# Fitting a minibinder around a phenylalanine of MraZ

A phenylalanine sits among charged side chains on a helix of the transcriptional regulator MraZ, from the Patescibacteria group. A 66-residue minibinder meets it with its second and third helices and the loop between them. All structures and binding outcomes here are computed predictions, with no measurements behind them.

Target sequence: MVKMSRVGYYLGEYKHNLTAQNRLALPKRFRFEIESAEIVLAKGDGNWIEGFAVEKWKQIVQQFLTVPFTEAEGRNLRRRVFASAMLVELDAQGRIVIPDPLLIWVGLKGKVGEEVVVLGVGDHFEIWSSAQFEAQVVRKS

Starting binder: MARPRDSPEFRRLAREAERLFRRARRSRNPAARRKARKAKDFIDEPETTDSDLRWFIERLRRLIRR

The two are predicted to dock like this:
Amino acid sequence: MVKMSRVGYYLGEYKHNLTAQNRLALPKRFRFEIESAEIVLAKGDGNWIEGFAVEKWKQIVQQFLTVPFTEAEGRNLRRRVFASAMLVELDAQGRIVIPDPLLIWVGLKGKVGEEVVVLGVGDHFEIWSSAQFEAQVVRKS
Amino acid sequence: MARPRDSPEFRRLAREAERLFRRARRSRNPAARRKARKAKDFIDEPETTDSDLRWFIERLRRLIRR
Repeated sequence: MVKMSRVGYYLGEYKHNLTAQNRLALPKRFRFEIESAEIVLAKGDGNWIEGFAVEKWKQIVQQFLTVPFTEAEGRNLRRRVFASAMLVELDAQGRIVIPDPLLIWVGLKGKVGEEVVVLGVGDHFEIWSSAQFEAQVVRKS
Repeated sequence: MARPRDSPEFRRLAREAERLFRRARRSRNPAARRKARKAKDFIDEPETTDSDLRWFIERLRRLIRR
């Protein structure tokens, strides 16, 4: 039996727009799951952004830290996990500022007003340009 | 056209969410107590809908039972 506490409550697909100063509103139900104002954003394996409540990020990184840094595998894992990770905060209106390196990664640099998909994937969420989401997720399903 | 927060159904759901928020603050479950600290603000946000309130109520009920 799968318990939702292990899977998480980031569920569903939400469309928002990138607004002035590269701000993105997070879905209300995702904001409810985020216990502090702190969120970690990181590059996905493809052209999307991974988003984690900082509390979930801390749990994930503890698993990675069990591999000793004195081993090549441990060093490589730390580079992949931490190099693109950026800490951001929710503002009073439930928005985050997406840092420029991550905007470039997802193809949204200079594109205020563009539609963004915020996708729940169980224990965390992803941020996609709508065009890439349609091409990579919807087309392949 | 009526604002969603003025409807009798919205007010009923908001009262229930308030009752669960108060119970969650005193729950034995640490996760429920942590969620309680945030729930009031999300209930009170102007864009909160009946559907959001139903979702929040169910979410808190499950946490309190655990």

That phenylalanine is the target's Phe32, with Lys28, Arg29 and Arg31 before it and Glu33 and Glu35 after it. Every edit is made in the binder, and each mutant is built on and compared with the running best, initially the starting design.

## The connecting loop and its flanking helices

The first mutant has tryptophan in place of Thr48, a loop residue that hydrogen-bonds to the target's Lys28. Predicted affinity falls, and no reliable bound structure emerges. The bulky indole probably cannot stand in for a small hydroxyl beside that lysine.

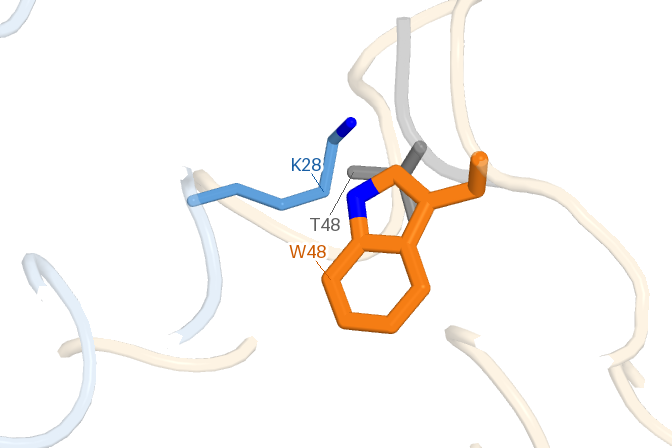
Tryptophan (orange) in place of Thr48 (gray), with the target's Lys28 (blue). In every panel, a dashed line is a polar contact in that particular model; the text goes by what most predictions agree on, which may be fewer bonds.

Next, leucine in place of Phe42 comes with glutamine in place of Trp55. Both old rings lie against the target's Phe32; Trp55 also touches its Arg29, and Phe42 makes a backbone hydrogen bond to its Lys28. The pair lowers predicted affinity and leaves the binder's placement uncertain. Lost aromatic packing is a plausible cause, though this mutant cannot separate the edits.

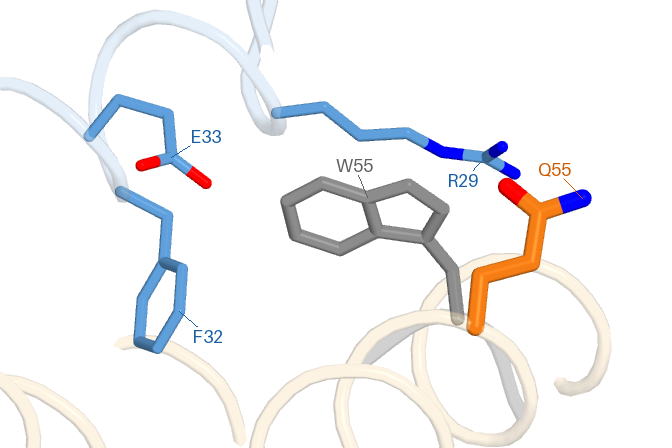
Glutamine in place of Trp55, overlaid on the earlier pose, with the target's Arg29, Phe32 and Glu33.

Asparagine in place of Lys38 is paired with glutamine in place of Asp52. Lys38 bonds to the target's Ile34 backbone and touches its Glu35, while Asp52 rests on the target's Lys28 and forms a salt bridge with its Arg29. Predicted affinity drops, with no convincing complex. Neutral amides may lack the reach or charge these contacts need.

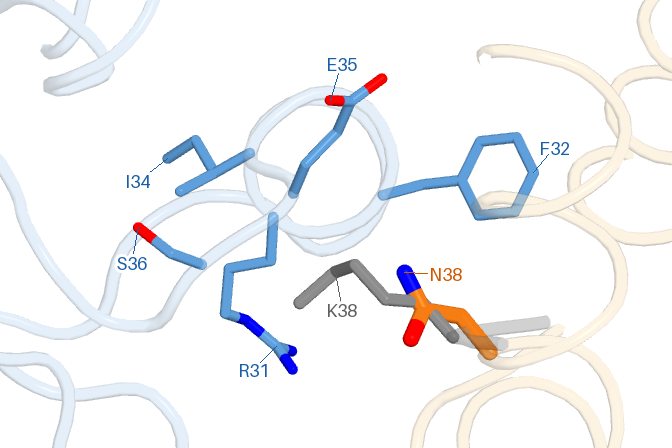
Asparagine in place of Lys38, overlaid on the earlier pose, near the target's Phe32, Ile34 and Glu35.

Lysine in place of Arg34 and threonine in place of Asp52 alter the salt-bridge partners of the target's Glu35 and Arg29, respectively. Again predicted affinity falls, and the binding mode is unresolved. Lysine keeps its position's charge whereas threonine does not, which casts suspicion on the second edit without isolating it.

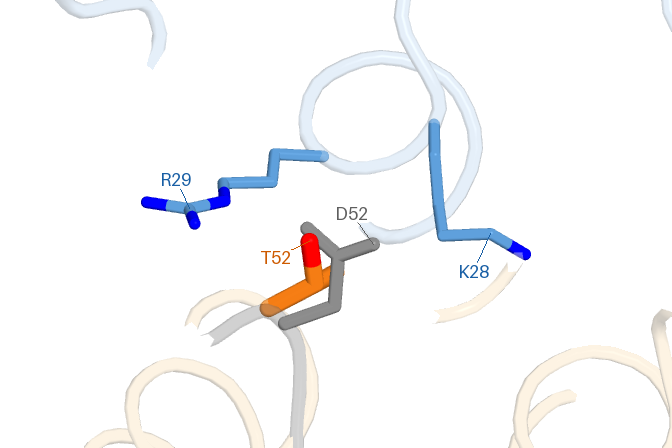
Threonine in place of Asp52, overlaid on the earlier pose, with the target's Lys28 and Arg29.

## The binder's N-terminus and the surroundings of target Phe32

Arginine in place of Pro4 changes a loop residue with no steady hold on the target. Predicted affinity stays about level, and the edit is not kept. The arginine finds no lasting partner either, presumably because it lies too far away.

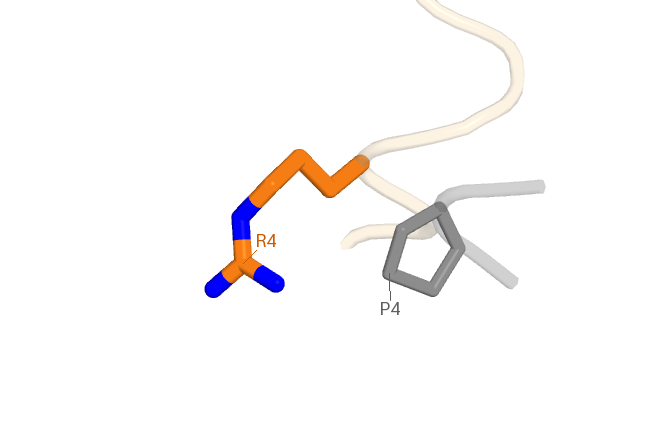
Arginine in place of Pro4, with no target residue close enough to draw.

On the third helix, leucine in place of Asp52 joins arginine in place of Phe56. Asp52 pairs with the target's Arg29, and Phe56 lies against its Lys28 and Phe32. The result is a fall in predicted affinity, without a dependable pose. Together the edits remove an acid and add positive charge beside a basic patch, probably a poor match.

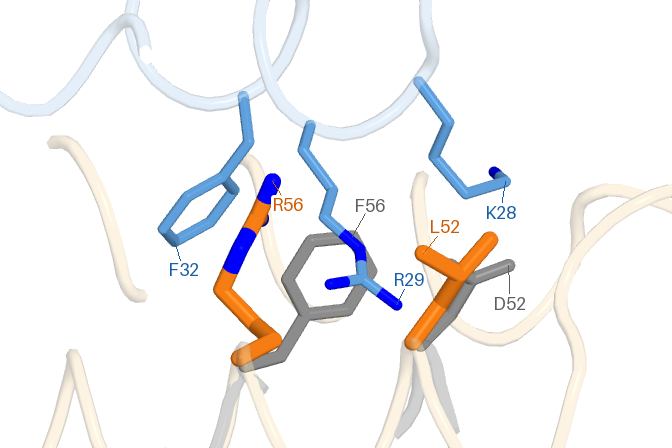
Leucine in place of Asp52 and arginine in place of Phe56, overlaid on the earlier pose, with the target's Lys28, Arg29 and Phe32.

Serine in place of Lys35 shortens a second-helix residue that bridges the target's Glu33 and Glu35, touches its Phe32 and bonds to the backbone there. Predicted affinity falls, and the binder cannot be placed with confidence. Short, uncharged serine likely cannot engage this acidic edge.

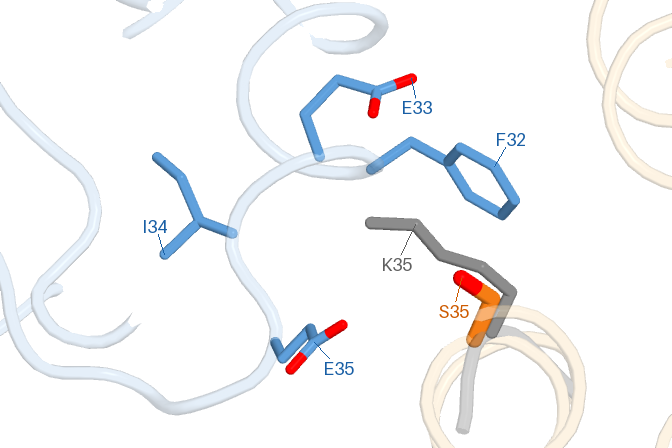
Serine in place of Lys35, with the target's Phe32, Glu33, Ile34 and Glu35.

## Along the second and third helices

Glutamate in place of Arg62 reverses a charge late in the third helix, where the arginine has no steady target contact. Predicted affinity rises, and this mutant becomes the running best. Glu62 hydrogen-bonds to the target's Tyr9, although the binder's Lys35 loses its bonds to target Glu33, and its Glu45 loses a bridge to target Arg31. An acid may suit the target's nearby basic N-terminal stretch better than arginine does.

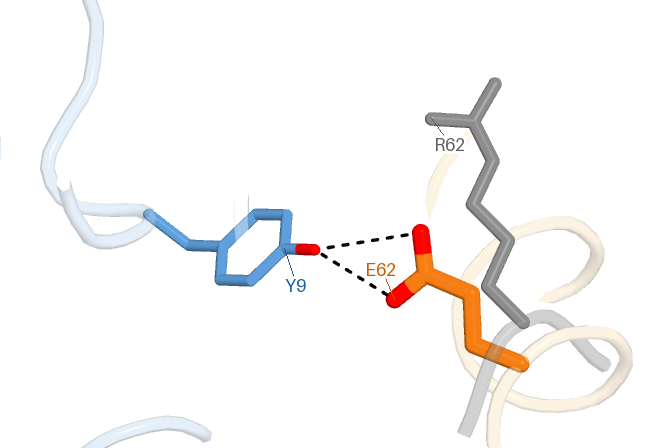
Glutamate in place of Arg62, with the target's Tyr9.

The next mutant carries tyrosine in place of Lys38, which now touches the target's Phe32 and bonds to the backbone of its Arg31, Phe32 and Ile34. Predicted affinity declines, and no trustworthy pose remains. Lysine's ammonium group probably suits the exposed carbonyls at the end of the target helix in a way a phenol cannot.

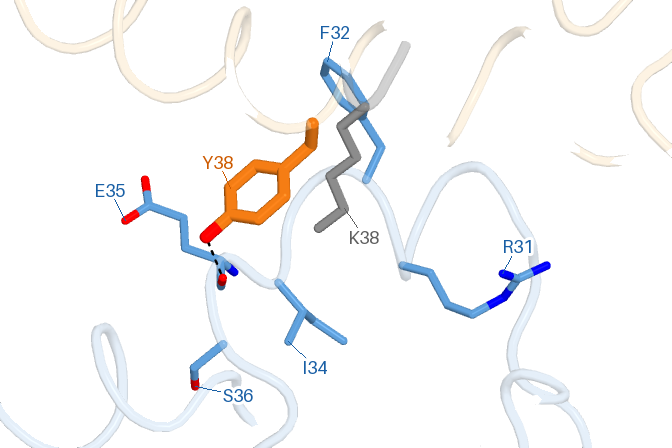
Tyrosine in place of Lys38, with the target's Arg31, Phe32 and Ile34.

Lysine in place of Arg59 changes a third-helix residue lying against the target's Tyr9 and Phe32. Predicted affinity is essentially unchanged, so arginine stays. Lysine keeps only the Phe32 contact, and the binder's Glu62 loses its bond to Tyr9, suggesting that this bond alone matters little.

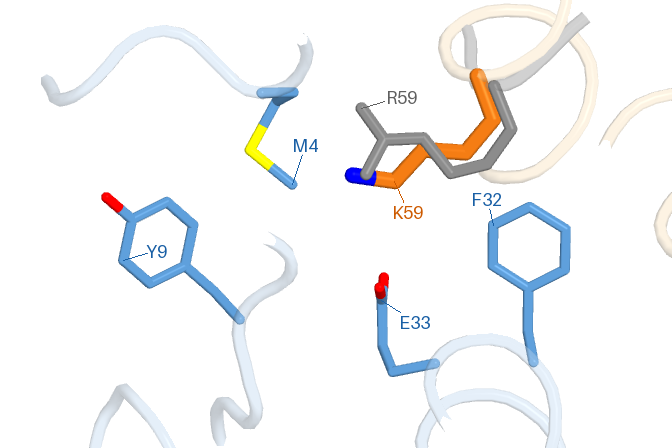
Lysine in place of Arg59, with the target's Met4, Tyr9, Phe32 and Glu33.

Tyrosine in place of Lys38, the backbone-binding lysine, returns alongside tryptophan in place of Phe42, which touches the target's Lys28, Arg31 and Phe32. This mutant's predicted affinity falls, and its bound position is unclear. Tyrosine alone is already unfavorable, so little can be inferred about tryptophan.

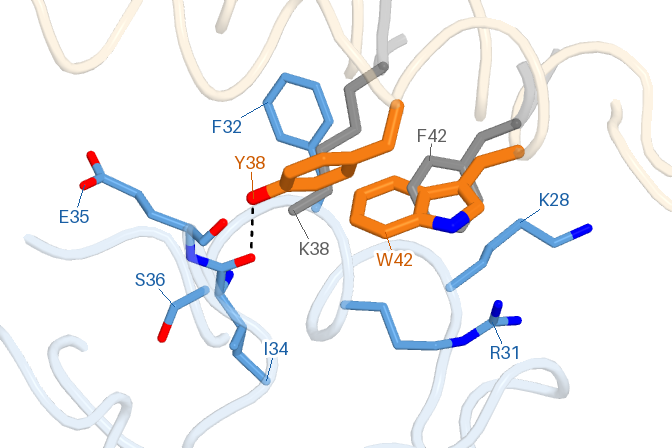
Tyrosine in place of Lys38 and tryptophan in place of Phe42, with the target's Lys28, Arg31, Phe32 and Ile34.

## The target's basic patch and N-terminal stretch

Tyrosine in place of Glu45 is combined with serine in place of Arg66. The loop glutamate forms a salt bridge with the target's Lys28, while the terminal arginine has no steady partner. Predicted affinity goes down. Tyrosine only grazes Lys28, which also loses the binder's Glu47 and Phe56. New bridges from the binder's Asp52 to that lysine and its Lys35 to target Glu33 apparently do not compensate.

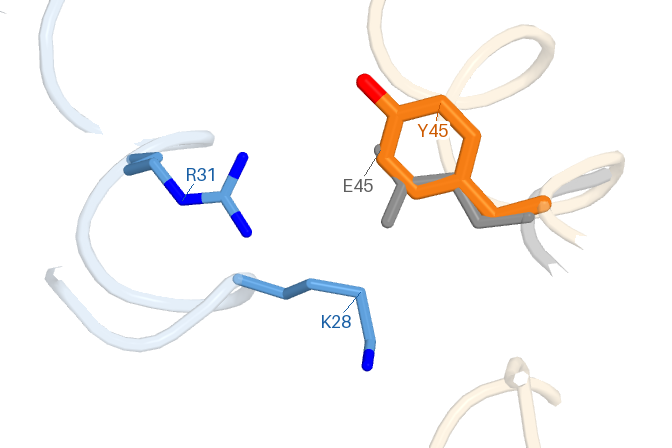
Tyrosine in place of Glu45, with the target's Lys28 and Arg31.

Alanine in place of Arg59 trims the side chain resting on the target's Tyr9 and Phe32. A rise in predicted affinity makes this the running best. Alanine still touches Phe32, and the target's Arg6 now settles against the binder's Trp55, Glu58 and Ala59. The binder's Lys35 regains its bridge to target Glu33, while its Glu62 lets go of target Tyr9. Removing a long cation probably makes room for Arg6, as lysine would not.

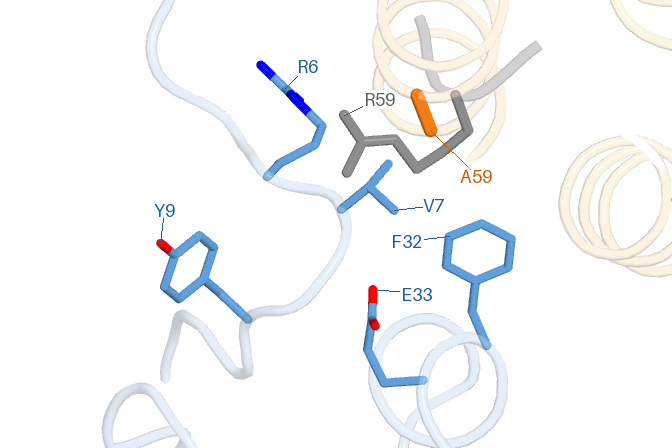
Alanine in place of Arg59, with the target's Arg6, Tyr9 and Phe32.

Leucine in place of Phe42 now accompanies histidine in place of Arg66. Phe42 contacts the target's Lys28, Arg31 and Phe32, and Arg66 at this point touches its Val7 and bonds to that residue's backbone. Predicted affinity rises sharply, and both edits are carried forward.

Leu42 keeps the packing partners and adds a backbone hydrogen bond to the target's Lys28, which also gains a bond from the binder's Thr48. His66 has no steady contact, and the binder's Lys38 loses its backbone bonds to target Arg31 and Phe32. Leucine may seat the loop better, but neither edit is tested alone. The earlier fall with leucine here may therefore reflect the loss of Trp55.

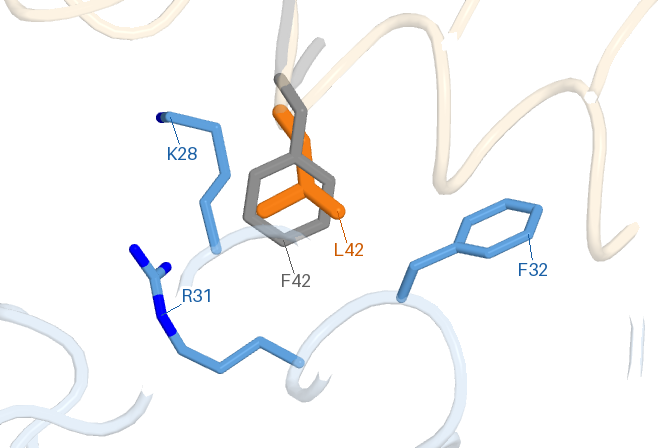
Leucine in place of Phe42, with the target's Lys28, Arg31 and Phe32.

Another mutant has arginine in place of Glu45 and leucine in place of Ala59. Glu45 bridges the target's Lys28 and Arg31, and Ala59 touches its Arg6 and Phe32. Predicted affinity falls steeply. Arg45 brings like charge close to Lys28, and Leu59 contacts the target's Val7 and Phe32 but not Arg6. The binder's Thr48 and Lys35 lose polar contacts, though its Lys38 and Glu47 gain some. Repulsion and crowding could both contribute.

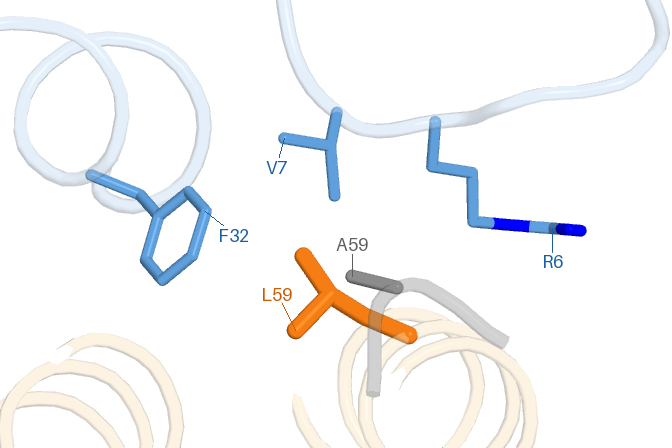
Leucine in place of Ala59, with the target's Arg6, Val7 and Phe32.

Phenylalanine in place of Glu45 changes only that partner of the target's Lys28 and Arg31. Here too, predicted affinity drops. The ring merely brushes those residues and the target's Ala92 and Gln93, and the binder's Thr48 loses its hydrogen bond. Like the other mutants at this position, this one suggests that the negative charge matters.

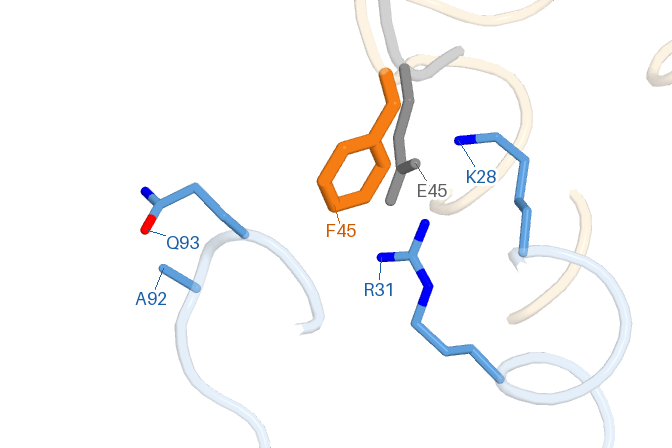
Phenylalanine in place of Glu45, with the target's Lys28, Arg31, Ala92 and Gln93.

Lysine in place of Glu62 alters a residue that now hydrogen-bonds along the target's Ser5, Arg6 and Val7 and forms a salt bridge with that arginine. Predicted affinity falls. Lysine makes no steady contact, and Arg6 comes away from the binder's Trp55, Glu58 and Ala59. The glutamate likely holds this target loop against the helix.

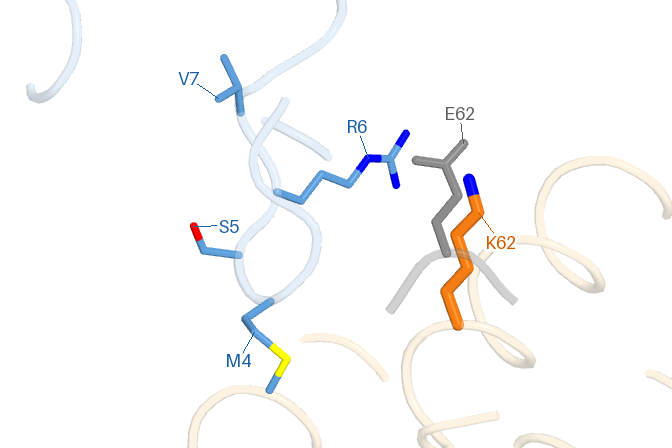
Lysine in place of Glu62, with the target's Met4, Ser5, Arg6 and Val7.

## The whole interface

The best design overall carries Leu42, Ala59, Glu62 and His66. Its predicted affinity is far above that of the start, and its interface is modelled with confidence.

Final binder: MARPRDSPEFRRLAREAERLFRRARRSRNPAARRKARKAKDLIDEPETTDSDLRWFIEALRELIRH

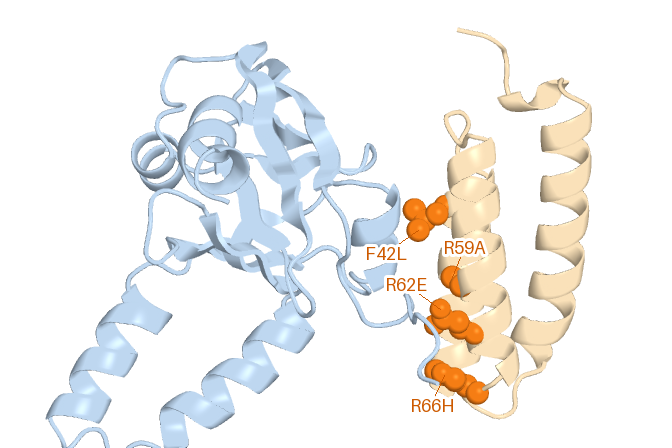
The final complex, with the target pale blue, the binder pale orange and side chains that differ from the start as orange spheres.

The predictions favor a binder that surrounds the target's Phe32 with nonpolar side chains, here Ala39, Leu42, Trp55, Phe56 and Ala59. A small residue at binder position 59 appears to leave space for the target's Arg6.

Around this core, they favor complementary charge. The binder's Glu45 and Asp52, helped by the hydroxyl of Thr48, face the target's Lys28, Arg29 and Arg31, while its Glu62 holds the target's Arg6 loop. Long basic residues at binder positions 34, 35 and 38 meet the target's Glu33, Glu35 and nearby backbone.

The predictions argue against positive charge at binder position 62 and probably 45, aromatic rings at 38, 45 or 48, and a short neutral residue at 35. They also discourage replacing the binder's Asp52, Trp55 or Phe56, although that evidence comes only from paired edits.